The nanobody in this study covered a mixed surface on L-malyl-CoA/beta-methylmalyl-CoA lyase (citE1) from Haloarcula marismortui. Strands bearing aromatic side chains lay beside hydrophobic loops, with charged residues on nearby loops and helices.

Target sequence: MTRLCRTFQTAPAAIPNDNSAKFLVSGLTSKGFQAPDWLVPDIEDGTAPSMKDEAVDNIIEHIPDHADDFAGDILPRVEWAYDDANARERGIEQVTRLAEAVGEELDGFVFPKVGRLDDVRDAAGVIADAERDAGLPEGTLEMAIILETAPGRSDLREICQYATDSRLSGLVFGPVDYTAELGGRTLDGERPRWDGLLEALSNETSAADIVAIGGPFDQLFHERAGVTYYNAEGYADQVAYEATIGIDGSWSLHPKQTEQANRIHMPTVEEMERDLHKIESFNEAKREGTGAVVVDGQMVDEATYKNFANTVKTVRAIDETHPAQTEAYYDDDLLARARDVELIFG

Starting nanobody: QVQLVESGGGMVQPGGSLRLSCAASGFTFSSYEMSWVRRAPGKGPEWVSTISSSGGSTSYADSVKGRFTISRDNAKNTLYLQMNSLKPEDTALYYCARGFKTYYGSTLRYGMDVWGQGTQVTVSS

Structure prediction before any mutation:
Amino acid sequence: MTRLCRTFQTAPAAIPNDNSAKFLVSGLTSKGFQAPDWLVPDIEDGTAPSMKDEAVDNIIEHIPDHADDFAGDILPRVEWAYDDANARERGIEQVTRLAEAVGEELDGFVFPKVGRLDDVRDAAGVIADAERDAGLPEGTLEMAIILETAPGRSDLREICQYATDSRLSGLVFGPVDYTAELGGRTLDGERPRWDGLLEALSNETSAADIVAIGGPFDQLFHERAGVTYYNAEGYADQVAYEATIGIDGSWSLHPKQTEQANRIHMPTVEEMERDLHKIESFNEAKREGTGAVVVDGQMVDEATYKNFANTVKTVRAIDETHPAQTEAYYDDDLLARARDVELIFG
Amino acid sequence: QVQLVESGGGMVQPGGSLRLSCAASGFTFSSYEMSWVRRAPGKGPEWVSTISSSGGSTSYADSVKGRFTISRDNAKNTLYLQMNSLKPEDTALYYCARGFKTYYGSTLRYGMDVWGQGTQVTVSS
């Protein structure tokens, strides 16, 4: 894994409110398990068409006040569409303005509605030009894309192969726009699941060592007898499924969803205890001159050791970025073991 | 941990008054809209009243307008419901609920995400 992203939290960068930056600032000031790994100030679909300029202004105004205290990464979603020259032109302007004004505080950009590989290369070129114009080192700003077009899906493998030597670090699934482009329909509230696409996404991004992120969960609420209440179990089920098929992170529309996804994407206490025990036992045997060891009936060698080491590396990555989360999730003794154990093979 | 704890319920005769309180903890109370919801015996939940995060806007179900007043004290992290001119049909378990707003495709979506245990109000002779 080249990049931590359990959670991809979009927040509208402007809303029709006296405090138009309310959700942007709420994301920037998030604490504990509500702090996302990626905060995505949303200029694109999350902000009304008449407010896009205000969204950019809000990002420029508020990022400098909060970025030093925000532990995760900040990647605005700009306008873009492979088949809309006006959307592309607005996206270029947004990237250029944001890189110049706050590029030192940003980690990258999210490009929606990308097309085939050539369109993805064009988007990466926009970031490269903006870095140069802003005086930023080449490669300072990374790129994530939303896979939500038929041409993008057709070039999925080629796009992921391009990522191995580029600024492209993640692919995010956009089910609503994808369904609409294919001419799909929602019948009686039944939504397409796109399980086959998610599996392909997990496979191709894993082959390229970049992150895969699932799509938003739009069944936000149950409605019963005129009262609308949050659908926590529906979101948890989607996040758990994504984790089981190797999707690295989940789309969040709100800190409540971020908290659920962050927790579900944590290695469990049981996984940590199991894998640490095997690592510690192997390390002790190695110091005593034993070449391989059987732990709980399983032979531990270099290949199986690396699987156990991945659990520790994941926890260390979360702990480095969000120590408040790991300290709340694991007891002090277990966390200290994860922090301290020597990883002989990795 | 986010927590909402209701109090102030009890038995009262028709025409009487009660004041419900809801103590909030574990979140920034002043950032959230808050609601009262009630559940009468054998019925589903019914929305009663909502108050904006600042306290500047209130709204009420038609069945309680003019008799109930929602208020909040952001310094004390407390939500209130003043209930006057109580009727037997006001008999219910009253819940405090935290509002949950988000945007999806630039559309505002609203619901409730945290509930208290409820406080019982019984109006009978």

All structures and effects described here were computed, and none was confirmed by experiment. Residues are numbered sequentially along each chain, not by an antibody scheme.

The starting binder relied mainly on its third complementarity-determining region (CDR3). Its Phe100 lay against target Phe221, Tyr230, His254 and Lys256, while its Met112 formed backbone hydrogen bonds with target Thr228 and Tyr230. Each mutant was built on the best design so far, called the template.

## Mutant 1: F100Q/Y104N/M112H

The predicted effect of F100Q/Y104N/M112H on binding was negative. Besides altering the binder's Phe100 and Met112, it removed Tyr104, which had rested on target Pro216, Asp218 and Leu253. The mutant could not be placed reliably, so its contacts were unknown. Trading rings for polar amides plausibly cost hydrophobic packing, but no single substitution could be blamed. The starting design remained the template.

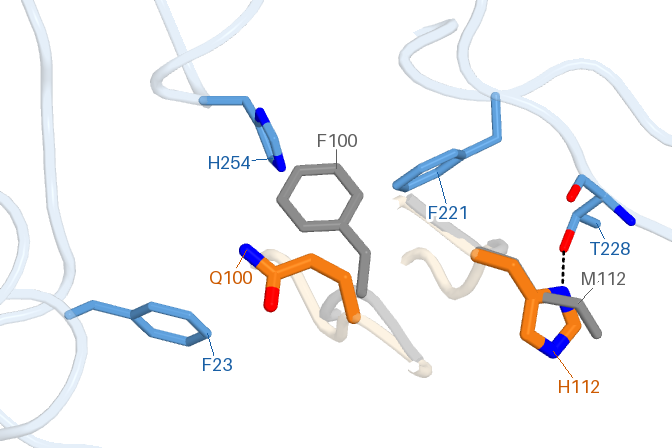
F100Q and M112H near target Phe221, Thr228 and His254, with the old binder laid onto the new pose (old side chains gray, new ones orange, target residues blue). These views use one predicted model apiece and draw its polar contacts as dashes; the text counts only contacts that most of the models share.

## Mutant 2: Y103W/G105S/S106G

In the Y103W/G105S/S106G mutant, modelled binding was stronger than in the template. Binder Trp103 occupied the same patch as the tyrosine: target Pro12, Ile15, Pro16 and Phe23. Its larger ring may have covered these nonpolar residues better, although it was not tested alone. Binder Ser105 and Gly106 made no lasting contact, and Ser106's backbone hydrogen bond to target Asp45 disappeared. All three substitutions were carried forward.

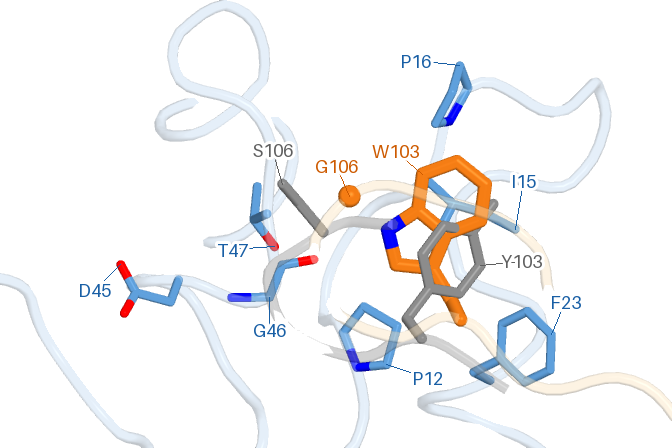
Y103W and S106G with target Pro12, Ile15, Pro16, Phe23 and Asp45.

## Mutant 3: K101E/W103Y/Y104R

The computed consequence of K101E/W103Y/Y104R was weakened binding. Binder Glu101 gained a salt bridge to target Lys22, and Arg104 formed one with target Asp218, where tyrosine had packed. Exposed salt bridges often barely repay the cost of shedding water, so these may not have offset the reduced aromatic surface at binder positions 103 and 104. The template was kept.

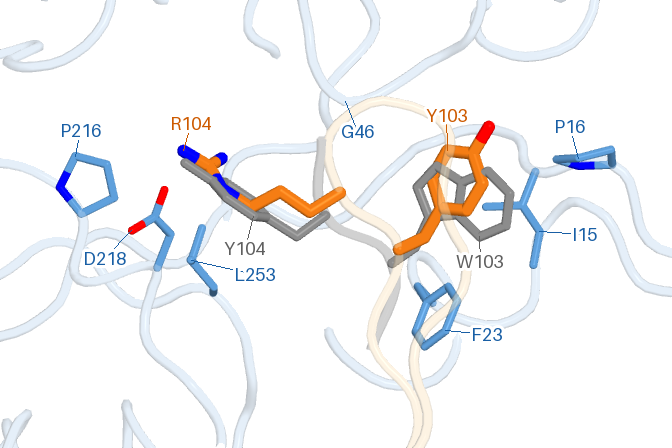
W103Y and Y104R with target Ile15, Phe23, Asp218 and Leu253.

## Mutant 4: W103Y/T107R/R109H

Relative to the template, W103Y/T107R/R109H was predicted to bind worse. Binder Tyr103 kept the tryptophan's partners, His109 met target Phe221 as arginine had, and position 107 still made no steady contact. These contacts did not explain the decline, and the mutant was dropped.

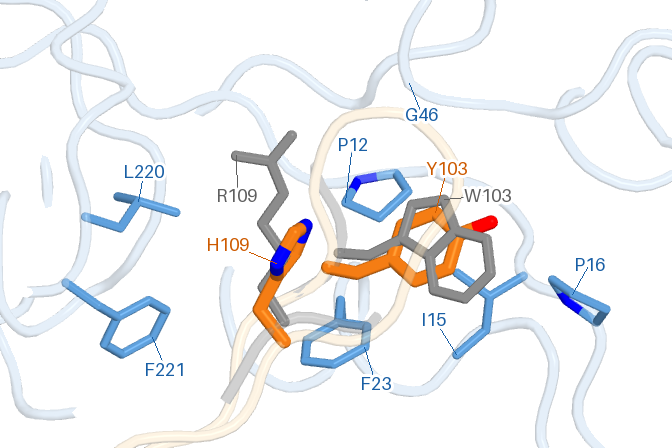
W103Y and R109H with target Ile15, Phe23, Leu220 and Phe221.

## Mutant 5: W103Y/S105H

W103Y/S105H had a negative effect on modelled binding. Binder His105 only grazed target Asp45, while Tyr103 stayed on the hydrophobic patch. The smaller ring, shared with the previous two mutants, was a reasonable suspect, though always accompanied by other substitutions. The template retained Trp103.

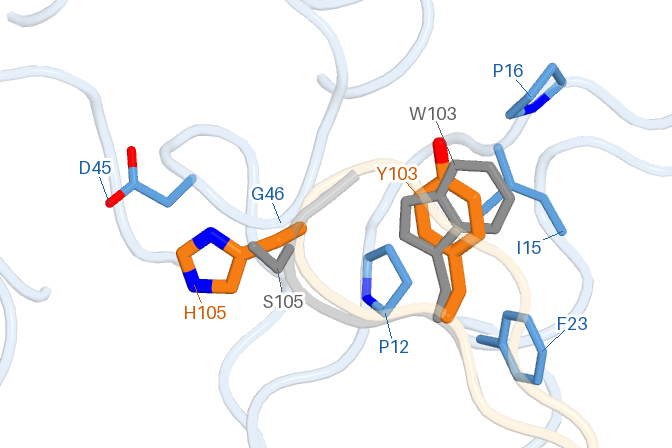
W103Y and S105H with target Pro12, Ile15, Phe23 and Asp45.

## Mutant 6: T102M/W103Y/Y110T

With T102M/W103Y/Y110T, the predicted bond with the target was stronger than the template's. Binder Thr102 had packed only against target His254, whereas methionine also reached Leu220, Phe221, Tyr230, Leu253 and Gln257. Binder Tyr103 lost touch with target Pro16, and position 110 remained marginal. Added nonpolar packing at 102 was a plausible source of the gain, but Thr110 could also have contributed. This mutant became the template.

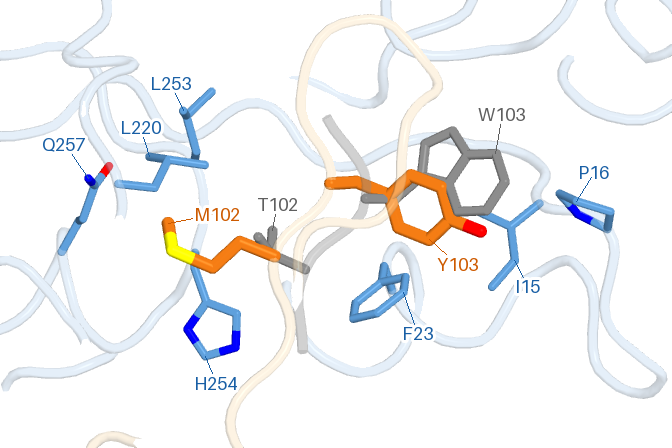
T102M and W103Y with target Phe23, Leu220, Leu253, His254 and Gln257.

## Mutant 7: S105R

S105R preserved the computed binding. Binder Ser105 had scarcely reached target Asp45, whereas arginine formed a salt bridge with it. Binder Arg109 also paired with target Glu223, while binder Asp113 left target Tyr230. The extra charge pairs brought no clear net benefit, and the substitution was not kept.

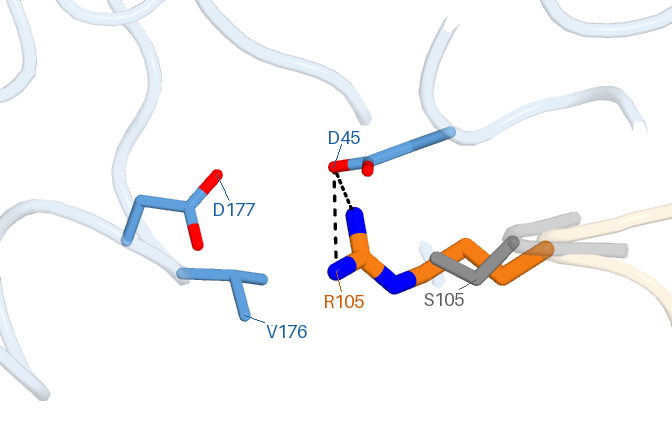
S105R with target Asp45, Val176 and Asp177.

## Mutant 8: K101N

Relative to the template, K101N was expected to bind about the same. Binder Lys101 had only brushed target His254, and the asparagine mutant made a backbone hydrogen bond there. The lysine side chain therefore seemed to contribute little. The template was unchanged.

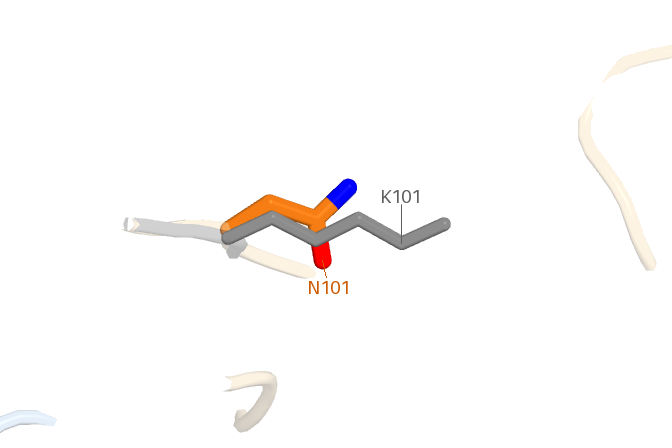
K101N, with no target residue near enough to be drawn.

## Mutant 9: K101T/M102V/T110Y

The predicted effect of K101T/M102V/T110Y was neutral. Binder Val102 reached less far than methionine but held target Leu220 and His254. Binder Tyr110 gained a backbone hydrogen bond to target Thr228, and binder Thr101 stayed peripheral. Either a compact hydrophobic residue sufficed at 102 or the other substitutions compensated. None was adopted here.

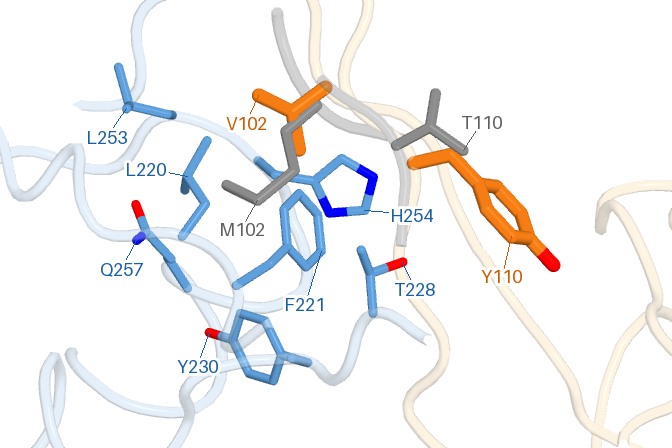
M102V and T110Y with target Leu220, Phe221, Thr228 and His254.

## Mutant 10: K101E/M102Y/T110Y

In the K101E/M102Y/T110Y mutant, modelled binding was far weaker than in the template. Binder Glu101 again paired with target Lys22. Binder Tyr102 touched target Leu220, Phe221 and His254 but lost methionine's other partners. Because the neutral mutant 9 also carried T110Y, suspicion fell on positions 101 and 102. Lost reach alone was unconvincing, since valine had also lost it. A rigid ring may have fitted poorly, or glutamate may have been unfavorable despite its salt bridge. The template stood.

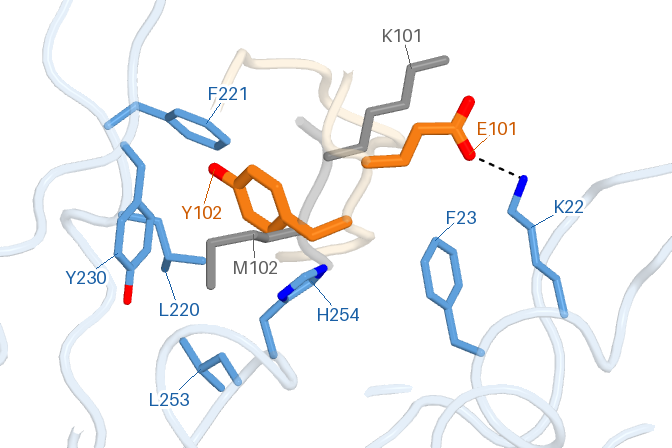
M102Y and K101E with target Lys22, Leu220, Phe221 and His254.

## Mutant 11: M102V/L108Y

The computed consequence of M102V/L108Y was slightly strengthened binding. Binder Leu108 had made no persistent contact, whereas tyrosine lay against target Phe23. Binder Val102 retained target Leu220, Phe221 and His254. The new aromatic contact may have outweighed any packing lost with methionine. Both substitutions entered the template.

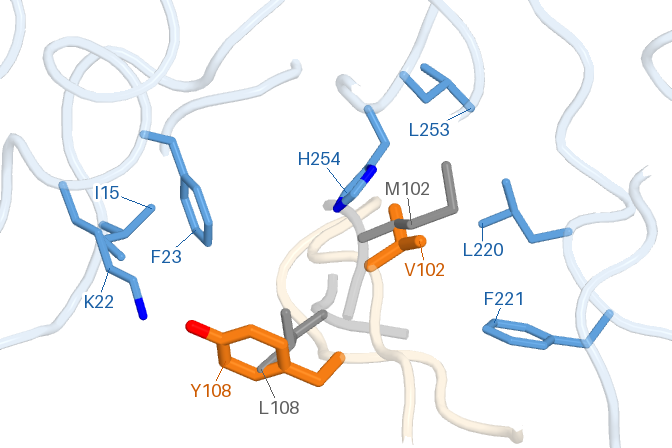
M102V and L108Y with target Phe23, Leu220, Phe221 and His254.

## Mutant 12: S31R/K101T

Compared with the template, S31R/K101T was predicted to bind worse. In the binder's CDR1, Arg31 hydrogen-bonded to target Ser26, where serine had made no stable contact; binder Thr101 remained marginal. However, binder Phe100, Val102 and Tyr108 lost target Lys256, Phe221 and Phe23, respectively, with Tyr108 shifting to target Ile15 and Pro16. This rearrangement may have cost more than the new bonds supplied, and the mutant was set aside.

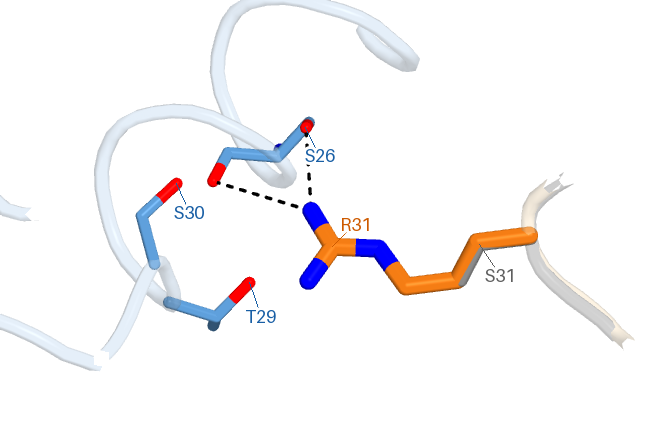
S31R with target Ser26, Thr29 and Ser30, the old binder laid onto the new pose.

## Mutant 13: Y108M/G111F

The effect of Y108M/G111F on predicted binding was strongly negative. Binder Tyr108 had contacted target Phe23, and binder Gly111 had skimmed target Phe221 and Thr228. No dependable pose emerged, so any explanation was tentative. Losing the ring at 108 may have mattered, or phenylalanine may have disturbed the backbone pairing of neighboring Met112. Neither substitution was retained.

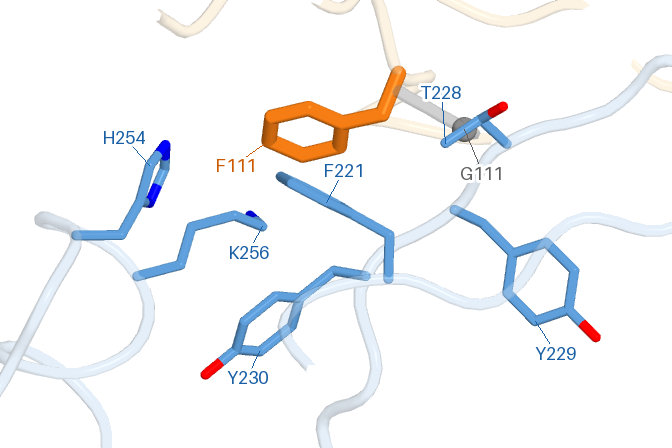
G111F with target Phe221, Thr228, Tyr229 and Tyr230.

## Mutant 14: Y32W/S105R

With Y32W/S105R, the modelled bond was weaker than the template's. Binder Trp32, like the tyrosine before it, made no steady contact, and Arg105 again paired with target Asp45. Meanwhile, binder Tyr108, Asp113 and Trp115 lost packing against target Phe23, Lys256 and Val227, respectively. S105R had been neutral on an earlier template, so either Trp32 or the changed context may have been responsible. The template was kept.

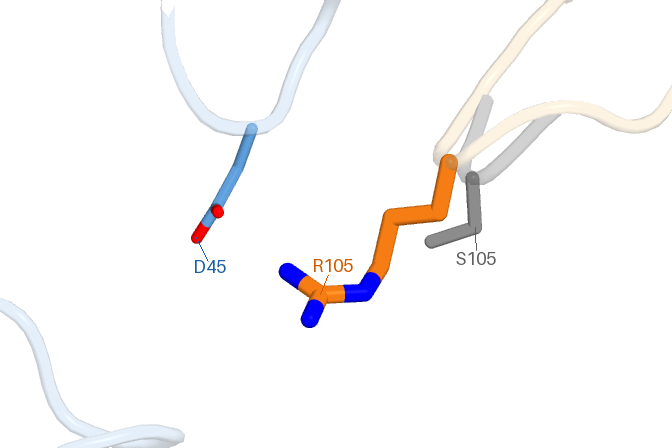
S105R with target Asp45.

## The best design

Mutant 11 was the best overall, differing from the start by T102V/G105S/S106G/L108Y/Y110T. It was predicted to bind far better than the starting nanobody, with moderate confidence in the modelled interface.

Final sequence: QVQLVESGGGMVQPGGSLRLSCAASGFTFSSYEMSWVRRAPGKGPEWVSTISSSGGSTSYADSVKGRFTISRDNAKNTLYLQMNSLKPEDTALYYCARGFKVYYSGTYRTGMDVWGQGTQVTVSS

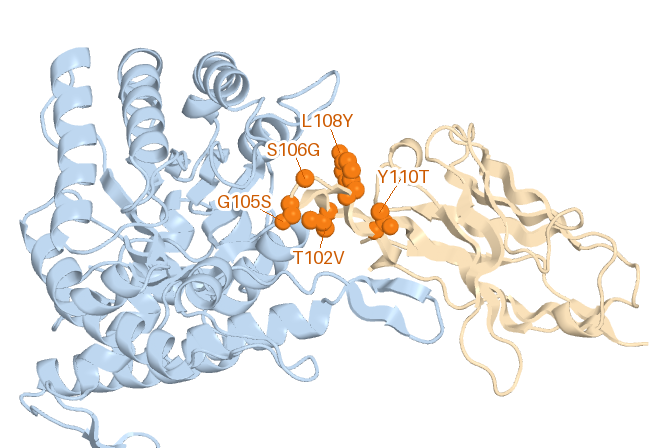
The final complex, with the target pale blue, the binder pale orange and side chains that differ from the start as orange spheres.

## What the predictions favored

The predictions favored nonpolar packing by CDR3. Around target Leu220, Phe221 and His254, this meant keeping binder Phe100 and placing valine or methionine at 102. The patch around target Phe23 suited tyrosine or tryptophan at binder position 103 and probably tyrosine at 108. Binder Tyr104 covered target Asp218 and Leu253, and binder Arg109 lay on target Leu220 and Phe221. Further support came from binder Met112 pairing with the target strand, binder Asp113 forming a salt bridge with target Lys256, and framework Val37, Pro45 and Trp115 surrounding target Val227.

The changes to avoid, all inferred from combined substitutions, were polar replacements at binder positions 100 and 104, glutamate at 101, and bulky rings at 102 or 111. Mutants that introduced salt bridges to target Lys22, Asp45 or Asp218 never improved predicted binding.